Q: The target is a type II toxin-antitoxin system RelE/ParE family toxin from Mobiluncus mulieris: MSWEIIFSDEVAAWYQGLDLKTMNKADAVLSLLAEKGNQLRMPHSKALGSGLYELRFDANRVSHRITYVFEPVAKVITLTAFRKQRQNERQEIERARRVQERYLRAREEGKRDD

The starting antibody Fv, numbered sequentially along each chain, is: VH: QVQLVQSGAEVKKPGSSVKVSCKASGGLFRILATSWVRQAPGQGLEWMGWINPLSGKTNYAQKFQGRVIITADESSNTAYMELNSLKSEDTAVYYCAKMMKGFSGYSANINEAIKIIWGQGTMVTVSS VL: DIVLTQTPLSLPVSLGDQASISCRSSQSLLLSSGDNNLHWYLQKPGQSPKLLIYKASNRASGVPDRFSGSGSGTDFTLKISRVEAEDLGVYFCSQDDPNYQFTFGAGTKLELK

Computed backbone of the complex, before any changes:
Amino acid sequence: MSWEIIFSDEVAAWYQGLDLKTMNKADAVLSLLAEKGNQLRMPHSKALGSGLYELRFDANRVSHRITYVFEPVAKVITLTAFRKQRQNERQEIERARRVQERYLRAREEGKRDD
Amino acid sequence: QVQLVQSGAEVKKPGSSVKVSCKASGGLFRILATSWVRQAPGQGLEWMGWINPLSGKTNYAQKFQGRVIITADESSNTAYMELNSLKSEDTAVYYCAKMMKGFSGYSANINEAIKIIWGQGTMVTVSS
Amino acid sequence: DIVLTQTPLSLPVSLGDQASISCRSSQSLLLSSGDNNLHWYLQKPGQSPKLLIYKASNRASGVPDRFSGSGSGTDFTLKISRVEAEDLGVYFCSQDDPNYQFTFGAGTKLELK
């Protein structure tokens, strides 16, 4: 069973701007996420609490992070992408939670009565 | 940057088949669906079908059902489109495209936004 | 299936003119999000199509301000405020909802008088 990867505008732009080596490594980790879904664990995935997750990989001596959430049925919704630096991780995770909240609110407001 | 490189131009006889390749330079191949679109000279774009490389699932436009075969080879990062029983009307430029499903930050519809990366096109000429 | 009807099919202009191209859909493209699943492409001779406008009104990266998109539901318009030589080519509207086949309008050829 494969999980569908849905790209935010931020993650899509980030991905399309990668150099070839970084993109190959991102694809490998994204492919694992598509295959494993919510069963993906460290070192490739870390739970950040409150339904927020981060996908992790290194390329060209840079640590990359992609934040995401799960949605039914078998969907991964990517939110933000950043390069982990010593000083920025807390700020980037906080930013990802704001994007998560915005996404969840938009989803609830956009639901149709069933 | 990601590039899709297609095989070279082909000249075919009516009744024969053509197989066009589309190689992704980079890691897009596994997670992004590959779509095939054609354009006859002086005409609009016509979607032919797509494949999801991970699942192998295909979806073909009704017009091409039974004549088109879309495949993917993960080991070479290459998608293929084979069109059988060629007619002069099949003379066109054939494009592959990688489609990235997305959403807007204010949208509840998860599948509504698609970002497309196009190959350079492959001219196929069908003449007697 | 969704049918996209573009008008005009040919639009002769002089450089510096304003141009307006219409796309009409046989079914509403308005999503529950409030967005419209309608996109505009420019194809120059010998090139693959290039995205100009997505979701009816959003300019793609690198697209000049002279391009604008508007409309909702079934009726959409692409406007070019001052046509430049690099704008000549064929403009297509498209929709790509996975529940329907991807469809394209027949195209509008923007050409010099």

A: The structures are predictions, and every binding outcome is computed from them rather than measured.

Q: How does binding shift, if at all, with VH Lys101→Ala?

A: It is predicted to shift downward. In CDR-H3, Lys101 forms a salt bridge with target Glu4, lies against Ile6 and pairs backbones with Phe7. With alanine, no reliable pose emerges, plausibly because the charge and long side chain anchor the loop.

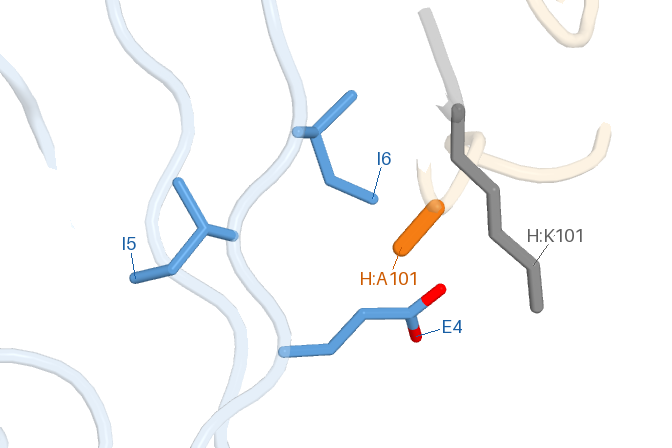
VH Lys101→Ala near target Glu4, Ile5 and Ile6, with the old side chain gray, the new orange and target residues blue. In every panel, a dashed line is a polar contact in that particular model; only those that persist from model to model count as bonds in the text.

Q: What's the verdict on VH Ile31→Phe/VH Leu32→Asp/VL Tyr54→Phe?

A: Unfavourable, with weaker predicted binding. In CDR-H1, Ile31 rests on target Leu30 and Ser31, and Leu32 grazes Phe7; framework Tyr54 skims target Asp9. The candidate has no dependable pose. A charge beside Phe7 may be costly, but no replacement can be singled out.

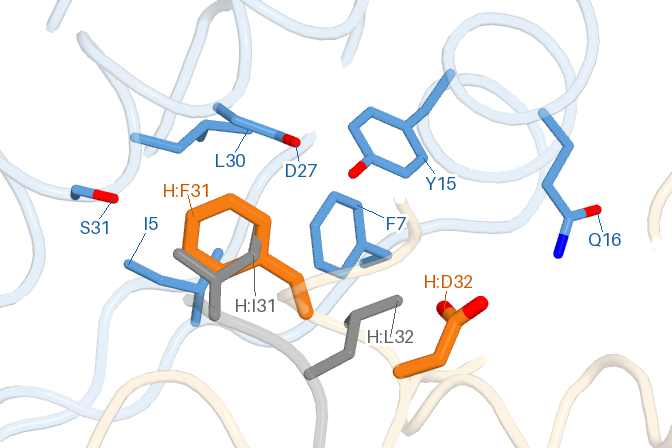
VH Ile31→Phe/Leu32→Asp near target Phe7, Tyr15, Leu30 and Ser31.

Q: Does VH Ala108→Met enhance binding?

A: No, predicted binding is essentially unaltered. This CDR-H3 alanine touches target Arg107, whereas methionine finds no lasting partner, so that contact seems dispensable.

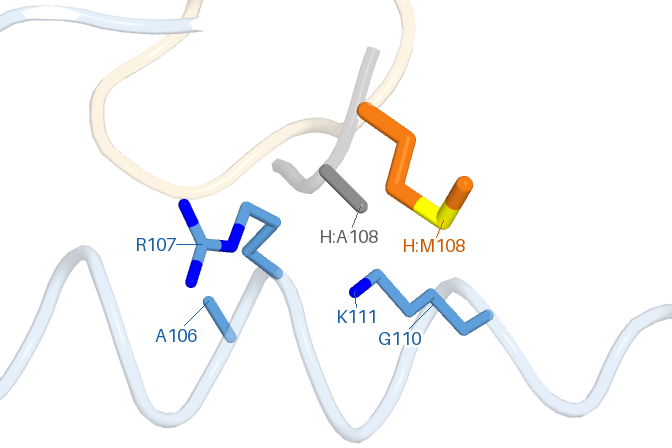
VH Ala108→Met near target Ala106 and Arg107.

Q: The VH Tyr106→His candidate and the reference bind about equally. True or false?

A: True, as modelled. Tyr106 in CDR-H3 leans on target Arg102, and the smaller histidine loses that contact, apparently at little cost.

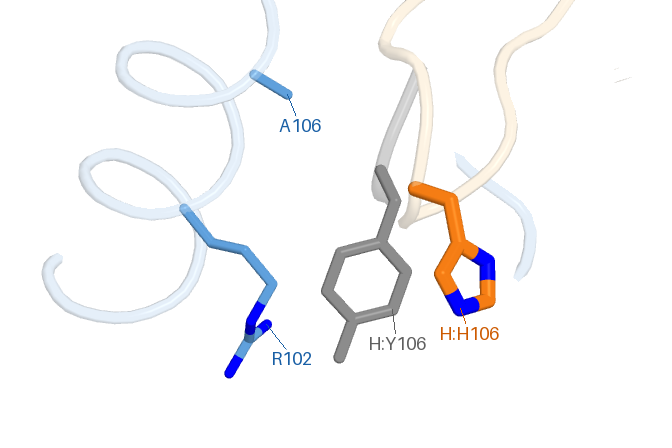
VH Tyr106→His near target Arg102 and Ala106.

Q: How does VH Arg30→Gln alter recognition of the target?

A: Predicted recognition worsens. Arg30 in CDR-H1 sits against target Ser31, and glutamine leaves the pose uncertain. Positive charge may matter near target Asp27, though no salt bridge appears.

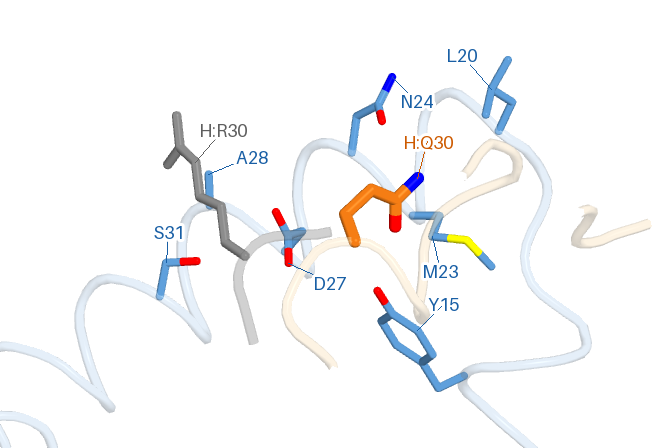
VH Arg30→Gln, overlaid on the reference pose, near target Asn24, Asp27 and Ser31.

Q: How's binding affected by VH Leu32→Ile?

A: Hardly at all, in the prediction. Leucine only brushes target Phe7, and isoleucine makes no consistent contact, so little is at stake.

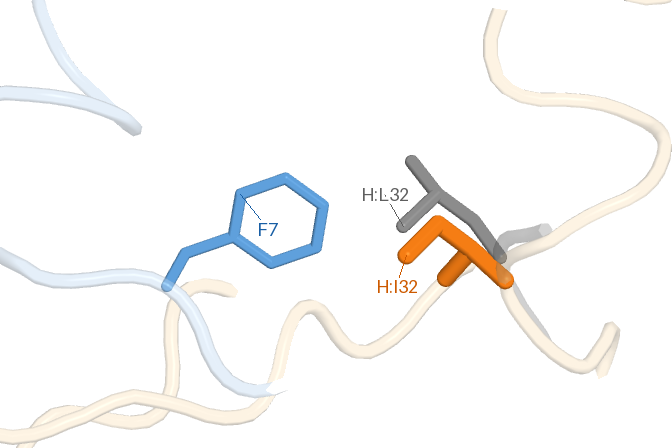
VH Leu32→Ile near target Phe7.

Q: Which way, if any, does binding move with VH Gly27→Glu/Ile31→Leu/Gly102→Val?

A: Downward, by prediction. The backbone of Gly27 in CDR-H1 hydrogen-bonds to target Asn24, Ile31 meets target Leu30 and Ser31, and Gly102 in CDR-H3 grazes target Ile6 and Phe7. The candidate has no trustworthy pose, and the blame cannot be divided.

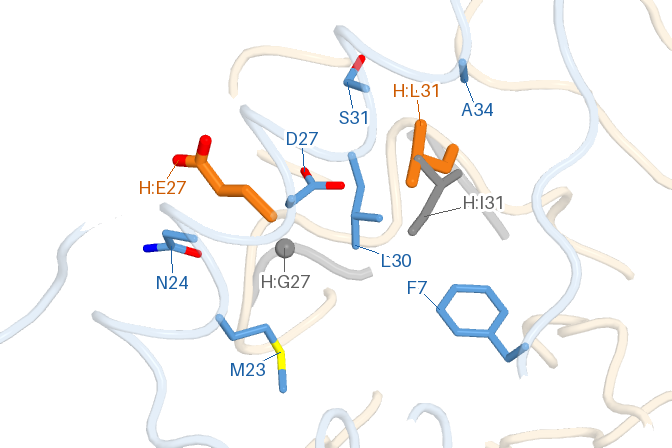
VH Gly27→Glu/Ile31→Leu near target Asn24, Leu30 and Ser31.

Q: What's the verdict on VH Met100→Trp?

A: Unfavourable: computed binding weakens. Met100 in CDR-H3 nestles among target Phe7, Ala12 and Tyr15. Tryptophan yields no convincing pose, perhaps because its rigid rings cannot fit where flexible methionine does.

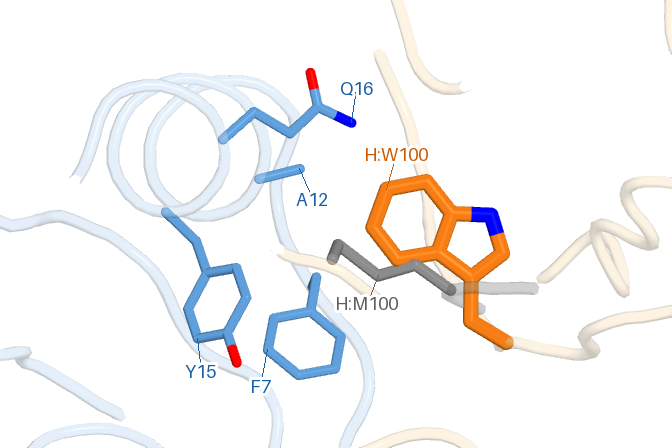
VH Met100→Trp near target Phe7, Ala12 and Tyr15.

Q: Does VH Gly102→Phe strengthen binding?

A: No, predicted binding stays about level. Phenylalanine presses on target Phe7, which glycine only skims. Other contacts appear, including a backbone hydrogen bond from VH Phe103 to target Asp9, but VH Met100, Lys101 and Ala108 lose target Tyr15, Ile6 and Arg107 respectively. Gains and losses seem to cancel, and the starting design remains the reference.

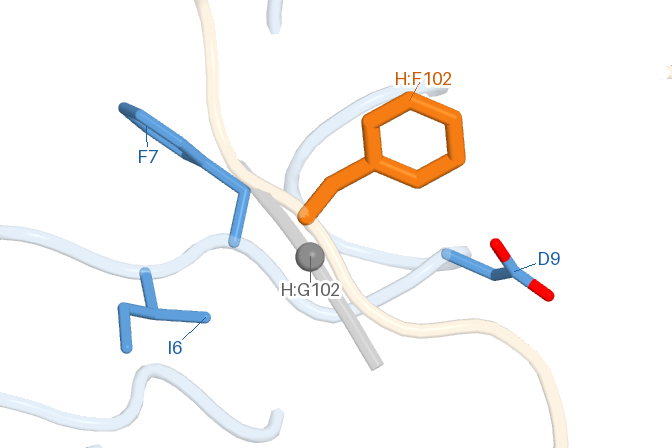
VH Gly102→Phe near target Ile6, Phe7 and Asp9.

Q: The VH Arg30→Lys candidate binds about as well as the reference. True or false?

A: False; it is predicted to bind better and becomes the reference. Lysine touches target Ser31 more lightly than arginine, so contacts do not explain the gain. Unlike glutamine, it does keep the positive charge.

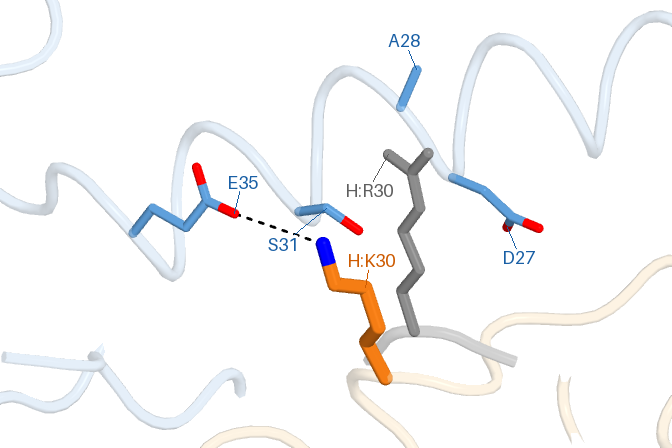
VH Arg30→Lys near target Asp27, Ser31 and Glu35.

Q: How does VH Lys30→Arg/Gly102→Ile/Asn111→Val change recognition?

A: Predicted recognition improves greatly, making this the reference. The restored arginine grazes target Asp27 as well as Ser31. Ile102 settles on target Phe7 and Ala12, and Val111 in CDR-H3 reaches target Ile6, where asparagine had no regular partner. The pose shifts: VH Val2, Tyr106 and Ile116 gain target Leu20, Ala106 and Tyr15 respectively, while VH Lys101 and Ile110 leave Ile6. Added hydrophobic packing is a likely cause, though no replacement earns the credit alone.

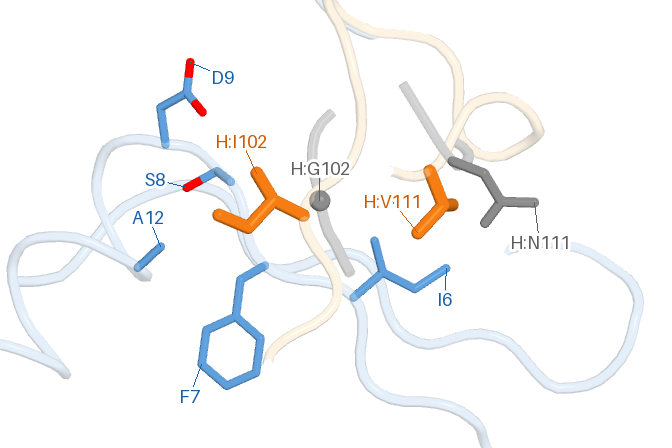
VH Gly102→Ile/Asn111→Val near target Ile6, Phe7 and Ala12.

Q: How's binding affected by VH Phe103→Ile?

A: Very negatively, as computed. Phe103 in CDR-H3 contacts target Ile6, Phe7, Ser8, Ile77 and Tyr103. Isoleucine keeps most of these and the backbone bond to Phe7, but loses its packing against that residue. VH Val111 also leaves target Ile6, and VH Tyr106 leaves Ala106. New contacts, including a hydrogen bond from VL Tyr100 to target Glu4, do not compensate. The broad ring probably seats the loop better.

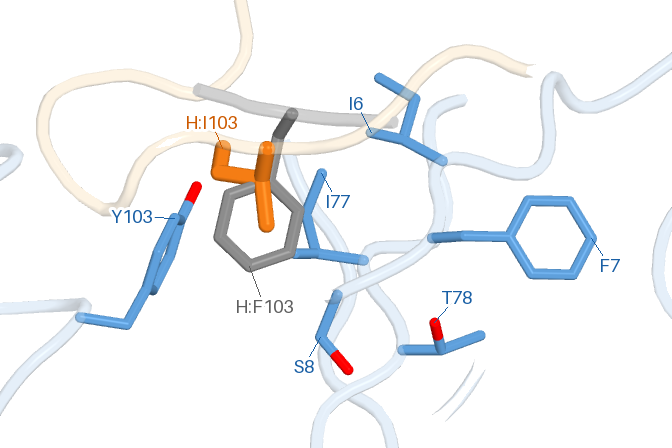
VH Phe103→Ile near target Ile6, Phe7, Ile77 and Tyr103.

Q: Does binding shift with VH Phe29→Asp?

A: It shifts sharply downward in the model. Phe29 in CDR-H1 lies against target Tyr15 and Met23, with its backbone bonded to Asp27. Aspartate gives no credible pose, probably because it removes hydrophobic packing and brings a like charge near Asp27.

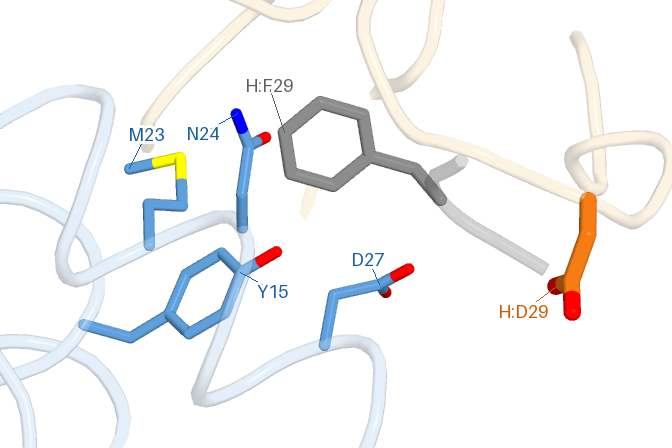
VH Phe29→Asp, overlaid on the reference pose, near target Tyr15, Met23 and Asp27.

Q: What's the verdict on VH Ile31→Leu alone?

A: Strongly unfavourable, with much weaker predicted binding. In this reference, Ile31 reaches target Ile5, Phe7, Leu30 and Ser31; leucine keeps only the last two. The pose moves, separating VH Ile102 from target Ala12 and VH Val111 from Ile6. Both side chains are equally large, so branching seems to matter.

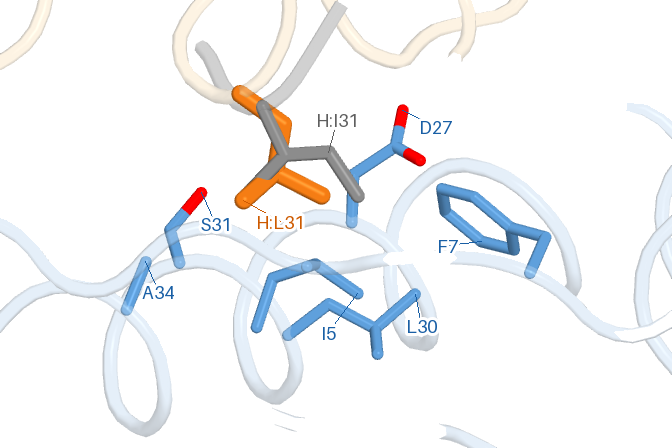
VH Ile31→Leu near target Ile5, Phe7, Leu30 and Ser31.

Q: Does VH Asn109→Gln enhance binding?

A: Yes, it enhances predicted binding and is carried forward. Asn109 in CDR-H3 hydrogen-bonds to target Lys75, whereas glutamine has no stable contact. Meanwhile, VH Gln3 takes over from Val2 against target Leu20. These changes do not account for the improvement.

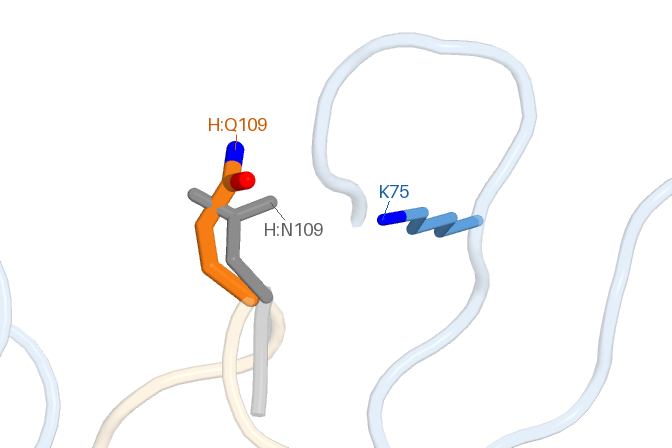
VH Asn109→Gln near target Lys75.

Q: Which design is best overall?

A: That candidate, predicted to bind far better than the start. It carries VH Gly102→Ile/Asn109→Gln/Asn111→Val, with position 30 back to arginine: VH: QVQLVQSGAEVKKPGSSVKVSCKASGGLFRILATSWVRQAPGQGLEWMGWINPLSGKTNYAQKFQGRVIITADESSNTAYMELNSLKSEDTAVYYCAKMMKIFSGYSAQIVEAIKIIWGQGTMVTVSS VL: DIVLTQTPLSLPVSLGDQASISCRSSQSLLLSSGDNNLHWYLQKPGQSPKLLIYKASNRASGVPDRFSGSGSGTDFTLKISRVEAEDLGVYFCSQDDPNYQFTFGAGTKLELK

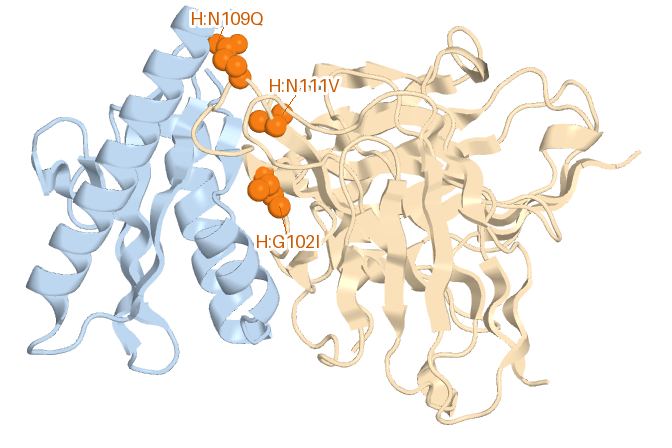
The final complex, with the target pale blue, the binder pale orange and side chains differing from the start as orange spheres.

Q: What does this target want from a binder?

A: The predictions favor hydrophobic coverage of the target strand around Ile6 and Phe7 and the helical surface around Ala12, Tyr15 and Met23. In VH, that means aromatic Phe29 and Phe103, beta-branched Ile31 and flexible Met100, with Ile102 and Val111 supported as part of a combination. They also favor Lys101 opposite target Glu4, a positive residue at VH 30 and glutamine over asparagine at VH 109. VH 32, 106 and 108 tolerate the single replacements tried in the starting design.

They disfavor removing the charge at VH 30 or 101, an acid at 29, tryptophan at 100, and even seemingly mild swaps to leucine at 31 or isoleucine at 103.